Residue by residue: what a nanobody needs at one face of a DUF2584 domain-containing protein

The target was a DUF2584 domain-containing protein from Piscibacillus halophilus, possibly only one domain of it: MPTPLTMEWRIVTNGDEKRIKEDHDIFEITFDGYKLFPIDETVEVVRKPGYDKKGVAKVVKLVFENQQTICHYQLISLRSVN
The binder was a nanobody, and this was its starting sequence: QVQLQESGGGLVQAGGSLRVSCAASGRIRFFDAMAWFRQAPGKEREFLAAMLLLDGAEYGDSVRGRFTISRDYAKNSVDLQLDGLRPEDTAVYYCAASLQFSDSLGEEEFQYWGQGTQVTVSS

Computed backbone of the complex, before any changes:
């Protein structure tokens, strides 16, 4: 069953992200499977699907190996919905 | 080089309200957690509330329903609205921040602390 690659515009972290550079707000998250994120565009970051707490990030690195995607992203801004 | 500065403390009558604020300065803009603690004379420092990055708020049992935490990411600040104040709420209120997510929100999980702001509740 071939699975076409679809461009992902949202990172859903489920709390699995780790900060890897403190003063640049760069985080790492690893996904099972191969997920394609835009490199030159911003993406949305949420901790849980459907949650109103949303971030805007720039994906700075993607590594595809061992049926996993390692994603580095820099958090740029956060939206606070009161 | 990170600094946390509290403000908004003061004297208030029982049943009153007060808002304490904490502004963070320095290069770090998106702390994994920002939190409020308090310490009354002769007591241990007590967790009040925390706002987790891209997540909701957590509250200590003693203040649930009376205090409300909010975080302003544009100002890199965190506020605590103190409602229904009682004389036993008299304490120094401390802002804290963390760069490391944890399941525990004890004071040992926070690397940055403000100097505190005094809240005094009179009868």
């Amino acid at each position: 069953m071939p699975t076409p690659l679809t461009m992902e515009w949202r990172i859903v972290t489920n709390g699995d992200e780790k900060r890897i550079k403190e003063d640049h707000d760069i985080f790492e998250i690893t996904f099972d499977g191969y997920k394609l994120f835009p490199i030159d565009e911003t993406v949305e970051v949420v901790r849980k699907p459907g949650y109103d707490k949303k971030g805007v990030a720039k994906v700075v690195k993607l590594v595809f190996e061992n049926q996993q995607t390692i994603c580095h992203y820099q958090l740029i801004s956060l939206r606070s919905v009161n | 080089q990170v600094q946390l500065q509290e403000s908004g403390g003061g004297l208030v009558q029982a049943g009153g309200s007060l808002r304490v604020s904490c502004a963070a300065s320095g290069r770090i803009r998106f702390f994994d957690a920002m939190a409020w603690f308090r310490q009354a004379p002769g007591k241990e420092r007590e967790f009040l509330a925390a706002m987790l990055l891209l997540d909701g708020a957590e509250y200590g049992d003693s203040v649930r329903g009376r205090f409300t935490i909010s975080r302003d990411y544009a100002k890199n600040s965190v506020d605590l609205q103190l409602d229904g104040l009682r004389p036993e709420d008299t304490a120094v209120y401390y802002c804290a921040a963390s760069l490391q997510f944890s399941d525990s929100l004890g004071e040992e999980e926070f690397q940055y602390w403000g100097q505190g702001t005094q809240v005094t509740v009179s009868s």

Both chains were numbered sequentially from their first residue, so the nanobody positions do not follow an antibody numbering scheme. Everything below, structures and outcomes alike, was computed by a prediction model, not measured, and real binding may differ.

The site on the target combined a greasy patch with a great deal of charge. F27, V45, V46, L75, I76 and L78 supplied the hydrophobic surface. Around them sat the acids E17, E22, D23 and D25 and the bases K18, R19, R47, K53 and K54.

The starting nanobody met this surface with all three CDR loops. In CDR1, F30 lay across the target's D25, L75, I76, S77 and L78, while R27 and D32 formed salt bridges with D23 and R19. In CDR2, L53 and L54 covered hydrophobic ground and D55 paired with R47. In CDR3, L99 sat against R19 and E22, and F101 against R47.

Each variant below was compared with the incumbent, the best design up to that point.

1. The first mutation was F101Y, in CDR3. Predicted binding was essentially unchanged, so the starting design remained the incumbent. F101 had rested against the target's R47, and Y101 did the same. Both side chains are large and aromatic, which probably explains why the added hydroxyl made so little difference here.

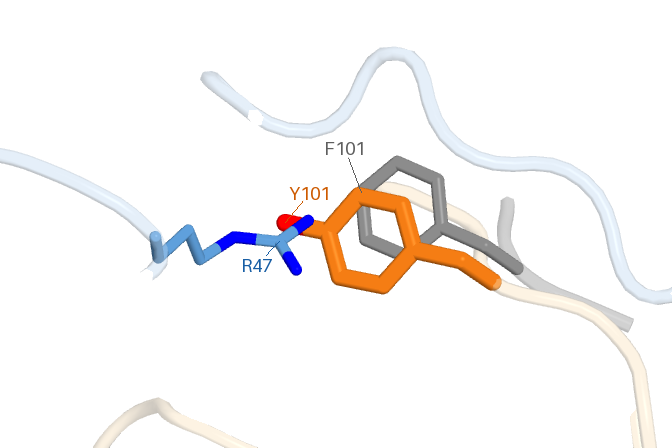
Close-up of F101Y beside the target's R47, with the old side chain in gray, the new one in orange and the target in blue. These views use one predicted model apiece and draw its polar contacts as dashes; only those that persist from model to model count as bonds in the text.

2. F101M came next, at the same CDR3 position. This variant scored level with the incumbent, which was kept. The flexible, non-aromatic methionine made no lasting contact with the target, so the touch on R47 was lost. That the score held anyway suggests the contact contributed little in this version of the interface.

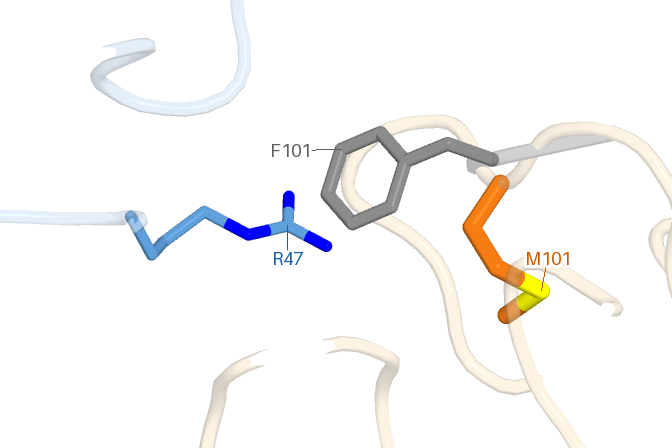
Close-up of F101M, drawn with the target's R47.

3. R27H changed a residue near the start of CDR1. The model rated the mutation harmless, no better and no worse, and the incumbent stayed. R27 had formed a salt bridge with the target's D23, whereas H27 only leaned against that acid. Histidine is usually less positively charged than arginine, so the weaker pairing makes sense. The unchanged score suggests that the salt bridge was not critical.

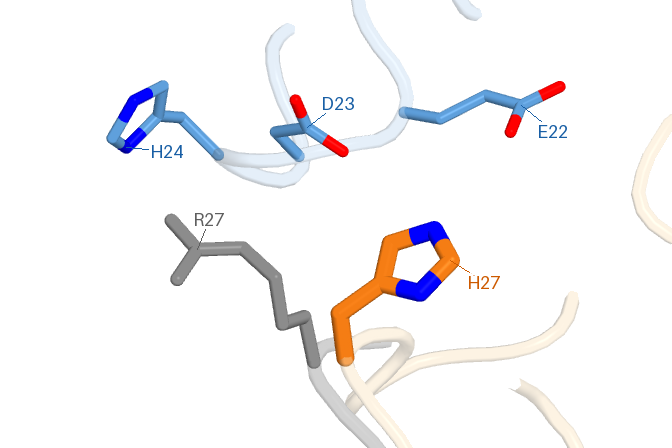
Close-up of R27H with the target's E22, D23 and H24.

4. D55E lengthened an acidic side chain in CDR2. Predicted binding improved, and the variant became the new incumbent. D55 had made a salt bridge with the target's R47. E55 kept that bridge and also lay against the arginine, while neighboring L54 gave up its contact with L78. The likely reason is reach: glutamate carries the same charge as aspartate on a longer side chain.

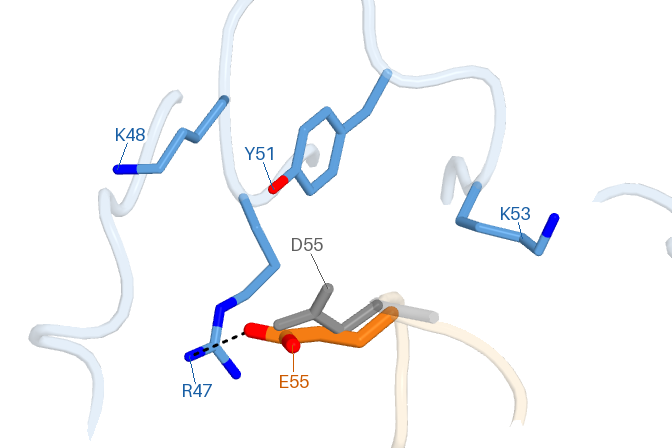
Close-up of D55E with the target's R47, K48, Y51 and K53.

5. L53S placed a small polar residue in CDR2. Predicted binding was reduced, and the E55 design stayed in place. L53 had covered the target's F27, L75 and L78, but S53 only grazed R47 and L78. L54 picked up L78 and the backbone of L99 bonded to R19, while the backbones of R29 and F30 let go of D25. Serine is probably too small and too polar to replace leucine on this greasy patch.

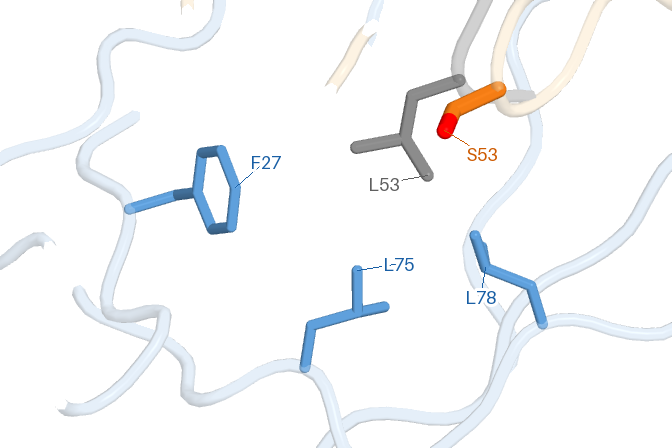
Close-up of L53S with the target's F27, L75 and L78.

6. F30K exchanged an aromatic residue in CDR1 for a charged one. The variant was far less likely to bind, by the model, and was dropped. F30 had spread over the target's D25, L75, I76, S77 and L78, with backbone hydrogen bonds to R19 and D25. With K30, the model found no placement of the nanobody it could trust, so there were no new contacts to read. A plausible reason is that lysine's charge is poorly suited to the hydrophobic surface F30 had covered.

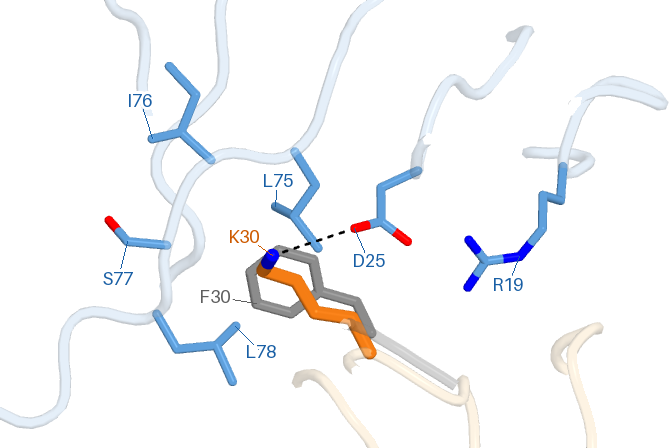
Close-up of F30K with the target's R19, D25, L75, I76, S77 and L78.

7. F31L altered the next CDR1 residue. The modelled interaction got weaker, and the incumbent was retained. Both F31 and L31 made only slight contact with the target's R19, so direct contacts do not explain the drop. The visible change was next door, where D32 swapped its salt bridge with R19 for one with R47 and came close to the acidic E17. Losing the aromatic ring may have disturbed the loop, but that is only a guess.

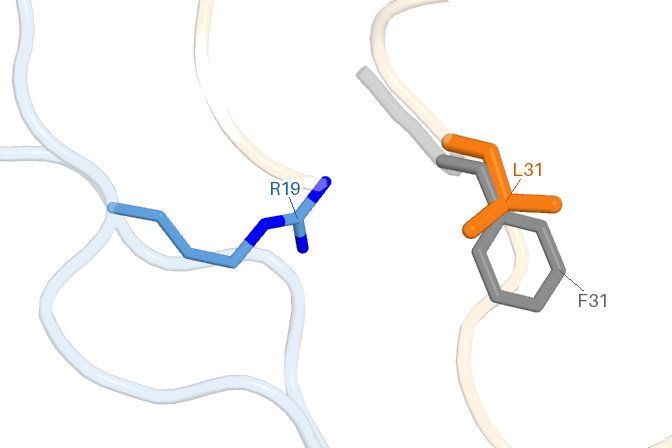
Close-up of F31L with the target's R19.

8. L53E returned to the CDR2 leucine, this time with an acid. It was predicted to be very harmful, and the incumbent did not change. L53 had been lying on the target's F27, L75 and L78, and with E53 the model could not settle on a believable pose. Putting a negative charge against a hydrophobic patch is the likely problem, in line with the milder loss from serine.

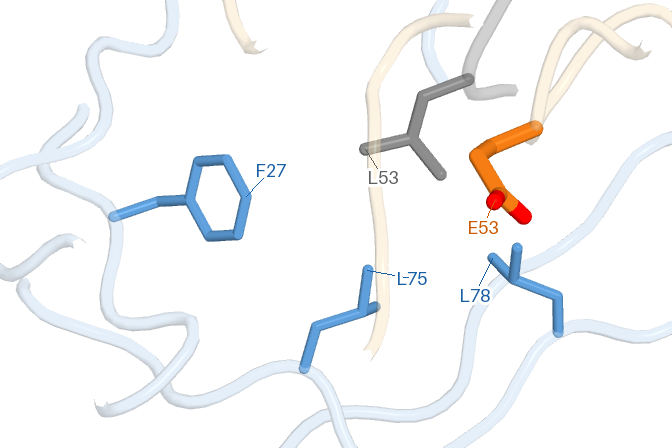
Close-up of L53E with the target's F27, L75 and L78.

9. L54P put a proline into CDR2. This variant scored far below the incumbent, which stayed. L54 had rested against the target's R47 and K54, and the proline version gave no reliable pose. Proline is rigid and restricts the backbone, so it may have prevented the loop from taking the shape it needed.

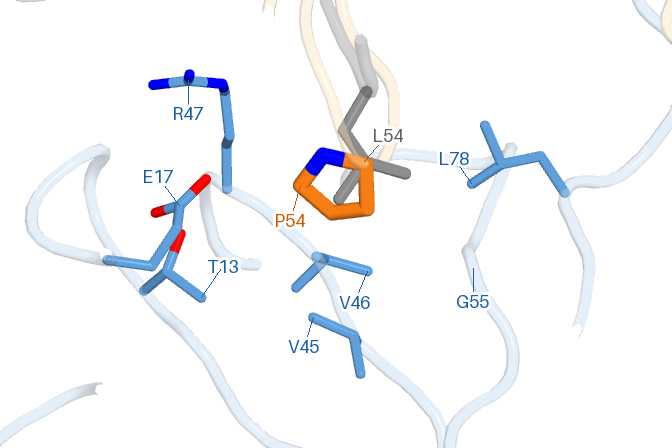
Close-up of L54P with the target's T13, E17, V45, V46, R47, G55 and L78.

10. R29H changed another CDR1 base. Predicted binding was reduced, and the mutation was not carried forward. The R29 side chain had hydrogen-bonded to the backbone of the target's I76. H29 lost that bond, although the residue's own backbone still bonded to D25. Nearby, D32 again left R19 for R47 and moved close to E17. Histidine is shorter than arginine, which may be why the bond to I76 disappeared.

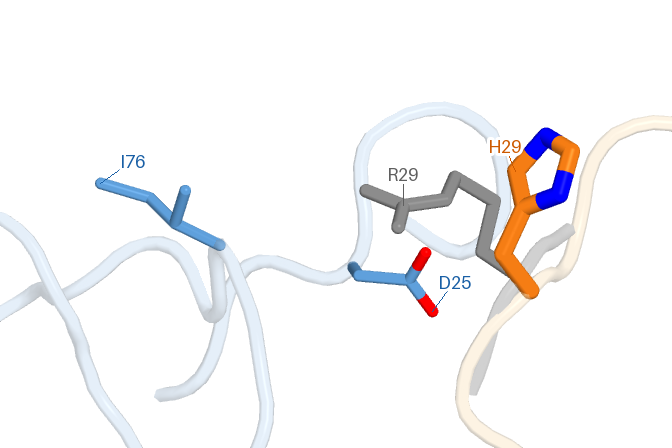
Close-up of R29H with the target's D25 and I76.

11. Y112D lay late in CDR3, at the edge of the contact. The variant was less likely to bind, by the model, so the incumbent held. Y112 had only brushed the target's E22, and D112 made no lasting contact. Farther away, the R29 side chain lost its bond to the I76 backbone, the F30 backbone lost D25, and D32 moved from R19 to R47. An acid facing acidic E22 would be unwelcome, though so light a contact cannot account for the whole change.

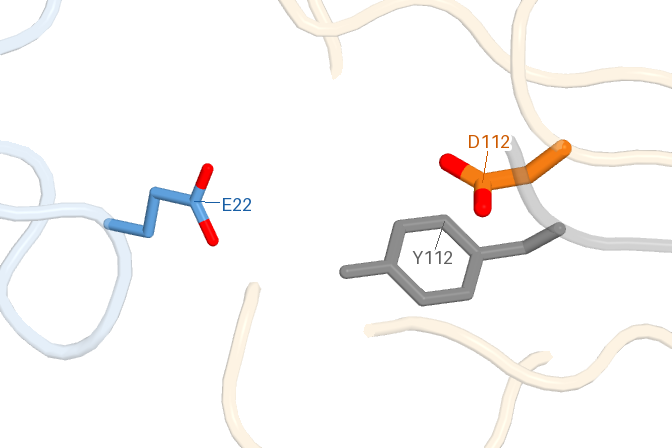
Close-up of Y112D with the target's E22.

12. F101Y was then made again, this time with E55 already in place. The modelled interaction got stronger, and this variant became the new incumbent. F101 had touched the target's R47, while Y101 reached both R47 and G15. The backbone of L53 also gained a hydrogen bond to R47, although D32 now sat near E17. Tyrosine's hydroxyl may suit this polar edge, but the same swap had been neutral beside D55, so its predicted value seems to depend on the surroundings.

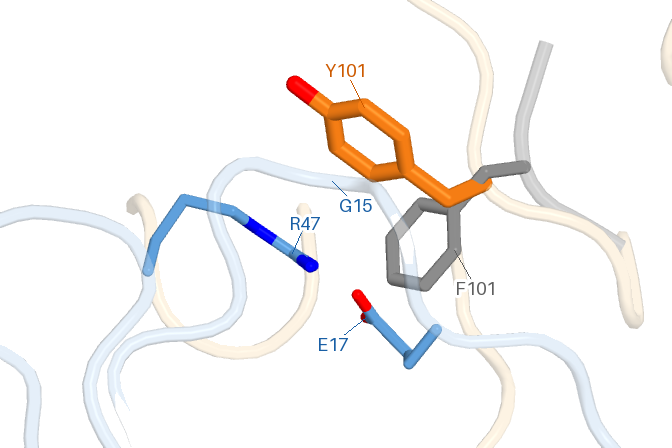
Close-up of F101Y with the target's G15, E17 and R47.

13. D32Q removed a negative charge from CDR1. Predicted binding improved greatly, and the variant took over as the incumbent. D32 had made a salt bridge with the target's R19 while sitting uncomfortably close to E17. Q32 hydrogen-bonded to both E17 and R47. A neutral amide can pair with an acid and a base alike, which probably suited this mixed spot. The gain came even though the R29 side chain lost its bond to the I76 backbone, so that bond does not look essential.

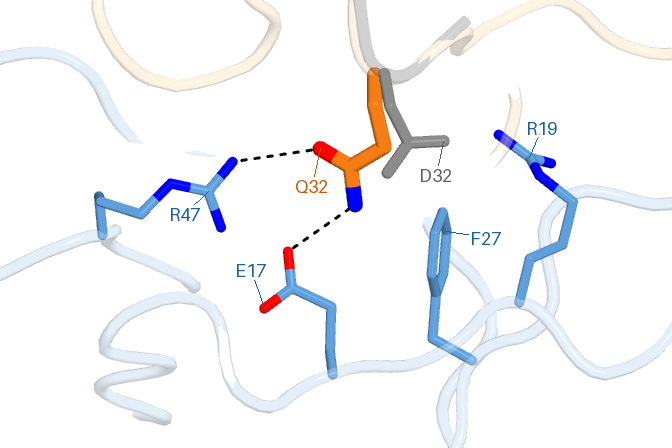
Close-up of D32Q with the target's E17, R19, F27 and R47.

14. Y101K tested a positive charge in CDR3. The variant scored far below the incumbent, which was kept. Y101 had lain against the target's G15 and R47. K101 stayed by G15 and gained a salt bridge with E17, but lost R47. L54 also let go of V46 and R47. One new salt bridge evidently did not compensate, perhaps because lysine and arginine repel each other.

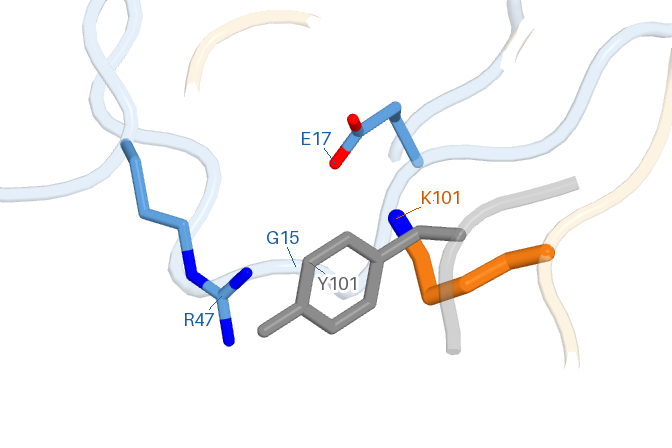
Close-up of Y101K with the target's G15, E17 and R47.

15. Q32E restored an acid at the CDR1 position. It was predicted to be strongly harmful, and Q32 was retained. Q32 had bonded to both E17 and R47 of the target. E32 formed a salt bridge with R47 but brought its negative charge up against E17. The Q100 side chain also lost its bond to the R19 backbone. Repulsion from E17 is the simplest explanation, and it agrees with the gain seen when D32 was replaced.

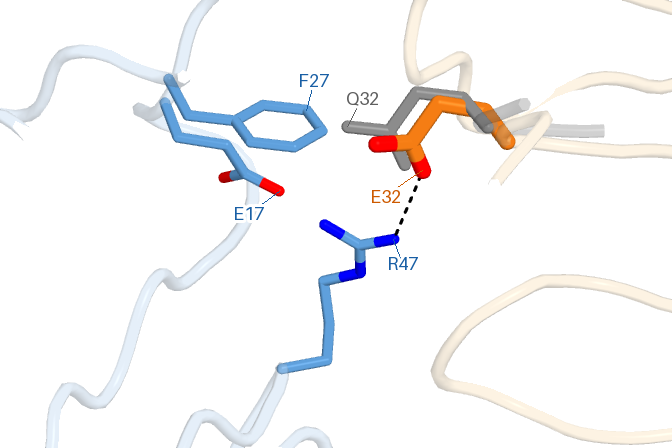
Close-up of Q32E with the target's E17, F27 and R47.

16. Y101V put a smaller hydrophobic residue in CDR3. By the model, binding became much less likely, and the incumbent stood. Y101's contacts with the target's G15 and R47 vanished, and V101 put nothing lasting in their place. Q32 lost its hydrogen bonds to E17 and R47 as well. Valine is probably too small to fill the space the tyrosine had occupied.

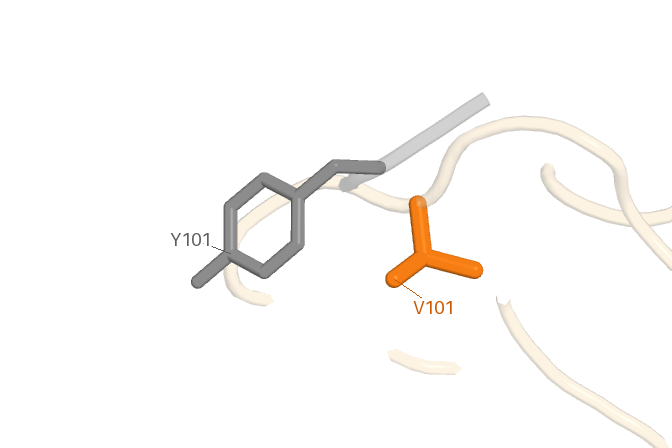
Close-up of Y101V, with the old binder laid onto the new pose and no target residue close enough to be drawn.

17. F30N brought a polar residue to the center of CDR1. Predicted binding fell sharply, and F30 was kept. N30 preserved the backbone bond to the target's R19, hydrogen-bonded to D25 and still touched D25 and L75. It no longer covered I76, S77 or L78. R27 regained a salt bridge with D23, without rescuing the score. The small amide probably could not replace the broad aromatic surface.

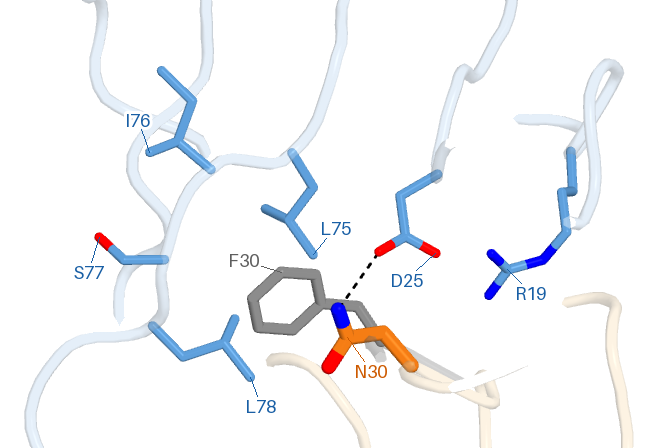
Close-up of F30N with the target's R19, D25, L75, I76, S77 and L78.

18. Y101T kept a hydroxyl in CDR3 but gave up the ring. This variant, too, scored far below the incumbent, which remained. T101 only skimmed the target's G15, E17 and R47, where Y101 had made fuller contact with G15 and R47. Q32 exchanged its bonds to E17 and R47 for one to R19. A hydroxyl alone was apparently not enough without tyrosine's size and aromatic ring.

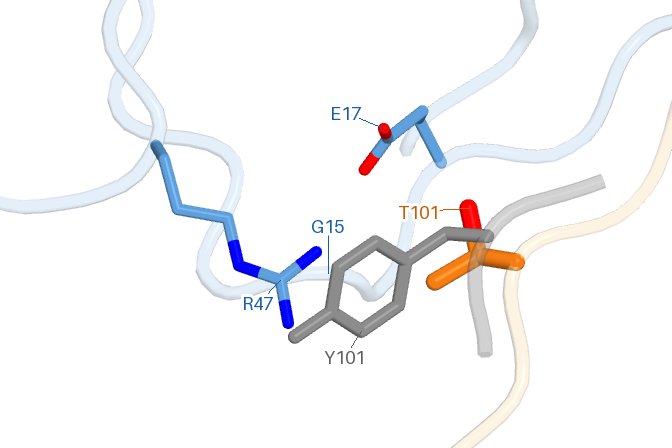
Close-up of Y101T with the target's G15, E17 and R47.

19. L54R introduced a long, positively charged side chain in CDR2. The mutation was predicted to be highly damaging, and the incumbent was left as it was. L54 had nestled against the target's V46 and R47, and the arginine version produced no pose the model could stand behind. A positive charge beside R47, with K53 and K54 nearby, would be expected to cause repulsion.

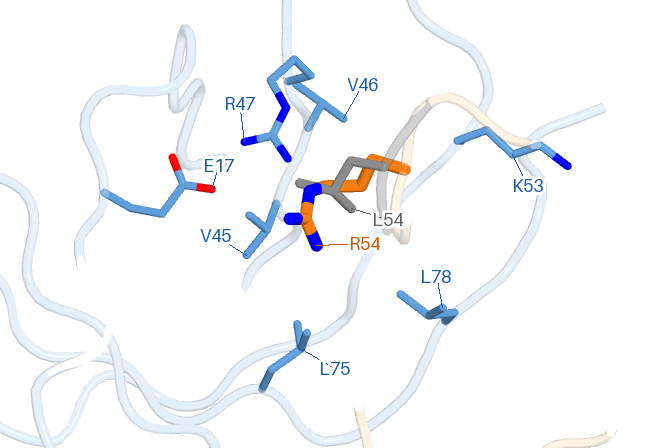
Close-up of L54R, with the variant laid onto the earlier design's pose and the target's E17, V45, V46, R47, K53, L75 and L78 drawn.

The best design overall was therefore the starting nanobody with D55E + F101Y + D32Q: QVQLQESGGGLVQAGGSLRVSCAASGRIRFFQAMAWFRQAPGKEREFLAAMLLLEGAEYGDSVRGRFTISRDYAKNSVDLQLDGLRPEDTAVYYCAASLQYSDSLGEEEFQYWGQGTQVTVSS

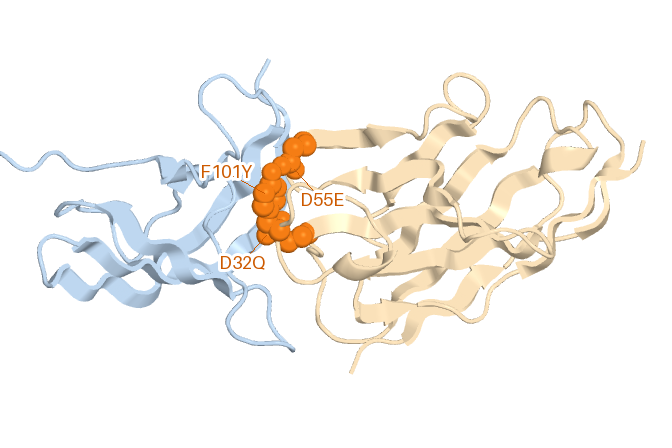
The whole final complex, with the target in pale blue, the binder in pale orange and the side chains that differ from the start as orange spheres.

The model placed this design confidently and predicted much better binding than for the starting nanobody.

What, then, does this target want from a binder? The predictions favor a hydrophobic core bordered by carefully matched polar groups. At position 30, they favor a broad aromatic residue over the target's L75, I76 and L78; lysine and asparagine both scored far worse. At 53, they favor a greasy side chain, since serine weakened the prediction and glutamate did so severely. Leucine also served best at 54, where proline and arginine both failed badly.

Around that core, charge has to be placed with care. Position 55 favors an acid facing R47, with glutamate ahead of aspartate. Position 32 favors a neutral side chain that can hydrogen-bond to both E17 and R47; an acid there is best avoided. At 101, tyrosine was favored once E55 and Q32 were present, and lysine, valine and threonine all fell well short. That preference depends on context, because phenylalanine, tyrosine and methionine had scored alike in the starting design.

The edges call for more caution. Position 27 tolerated histidine, at least in the starting design. Changes at 29, 31 and 112 lowered the prediction, but contacts elsewhere shifted too, so the reasons remain uncertain. In short, the predictions favor keeping the greasy center covered, answering R47 with an acid at 55, and keeping negative charge away from E17.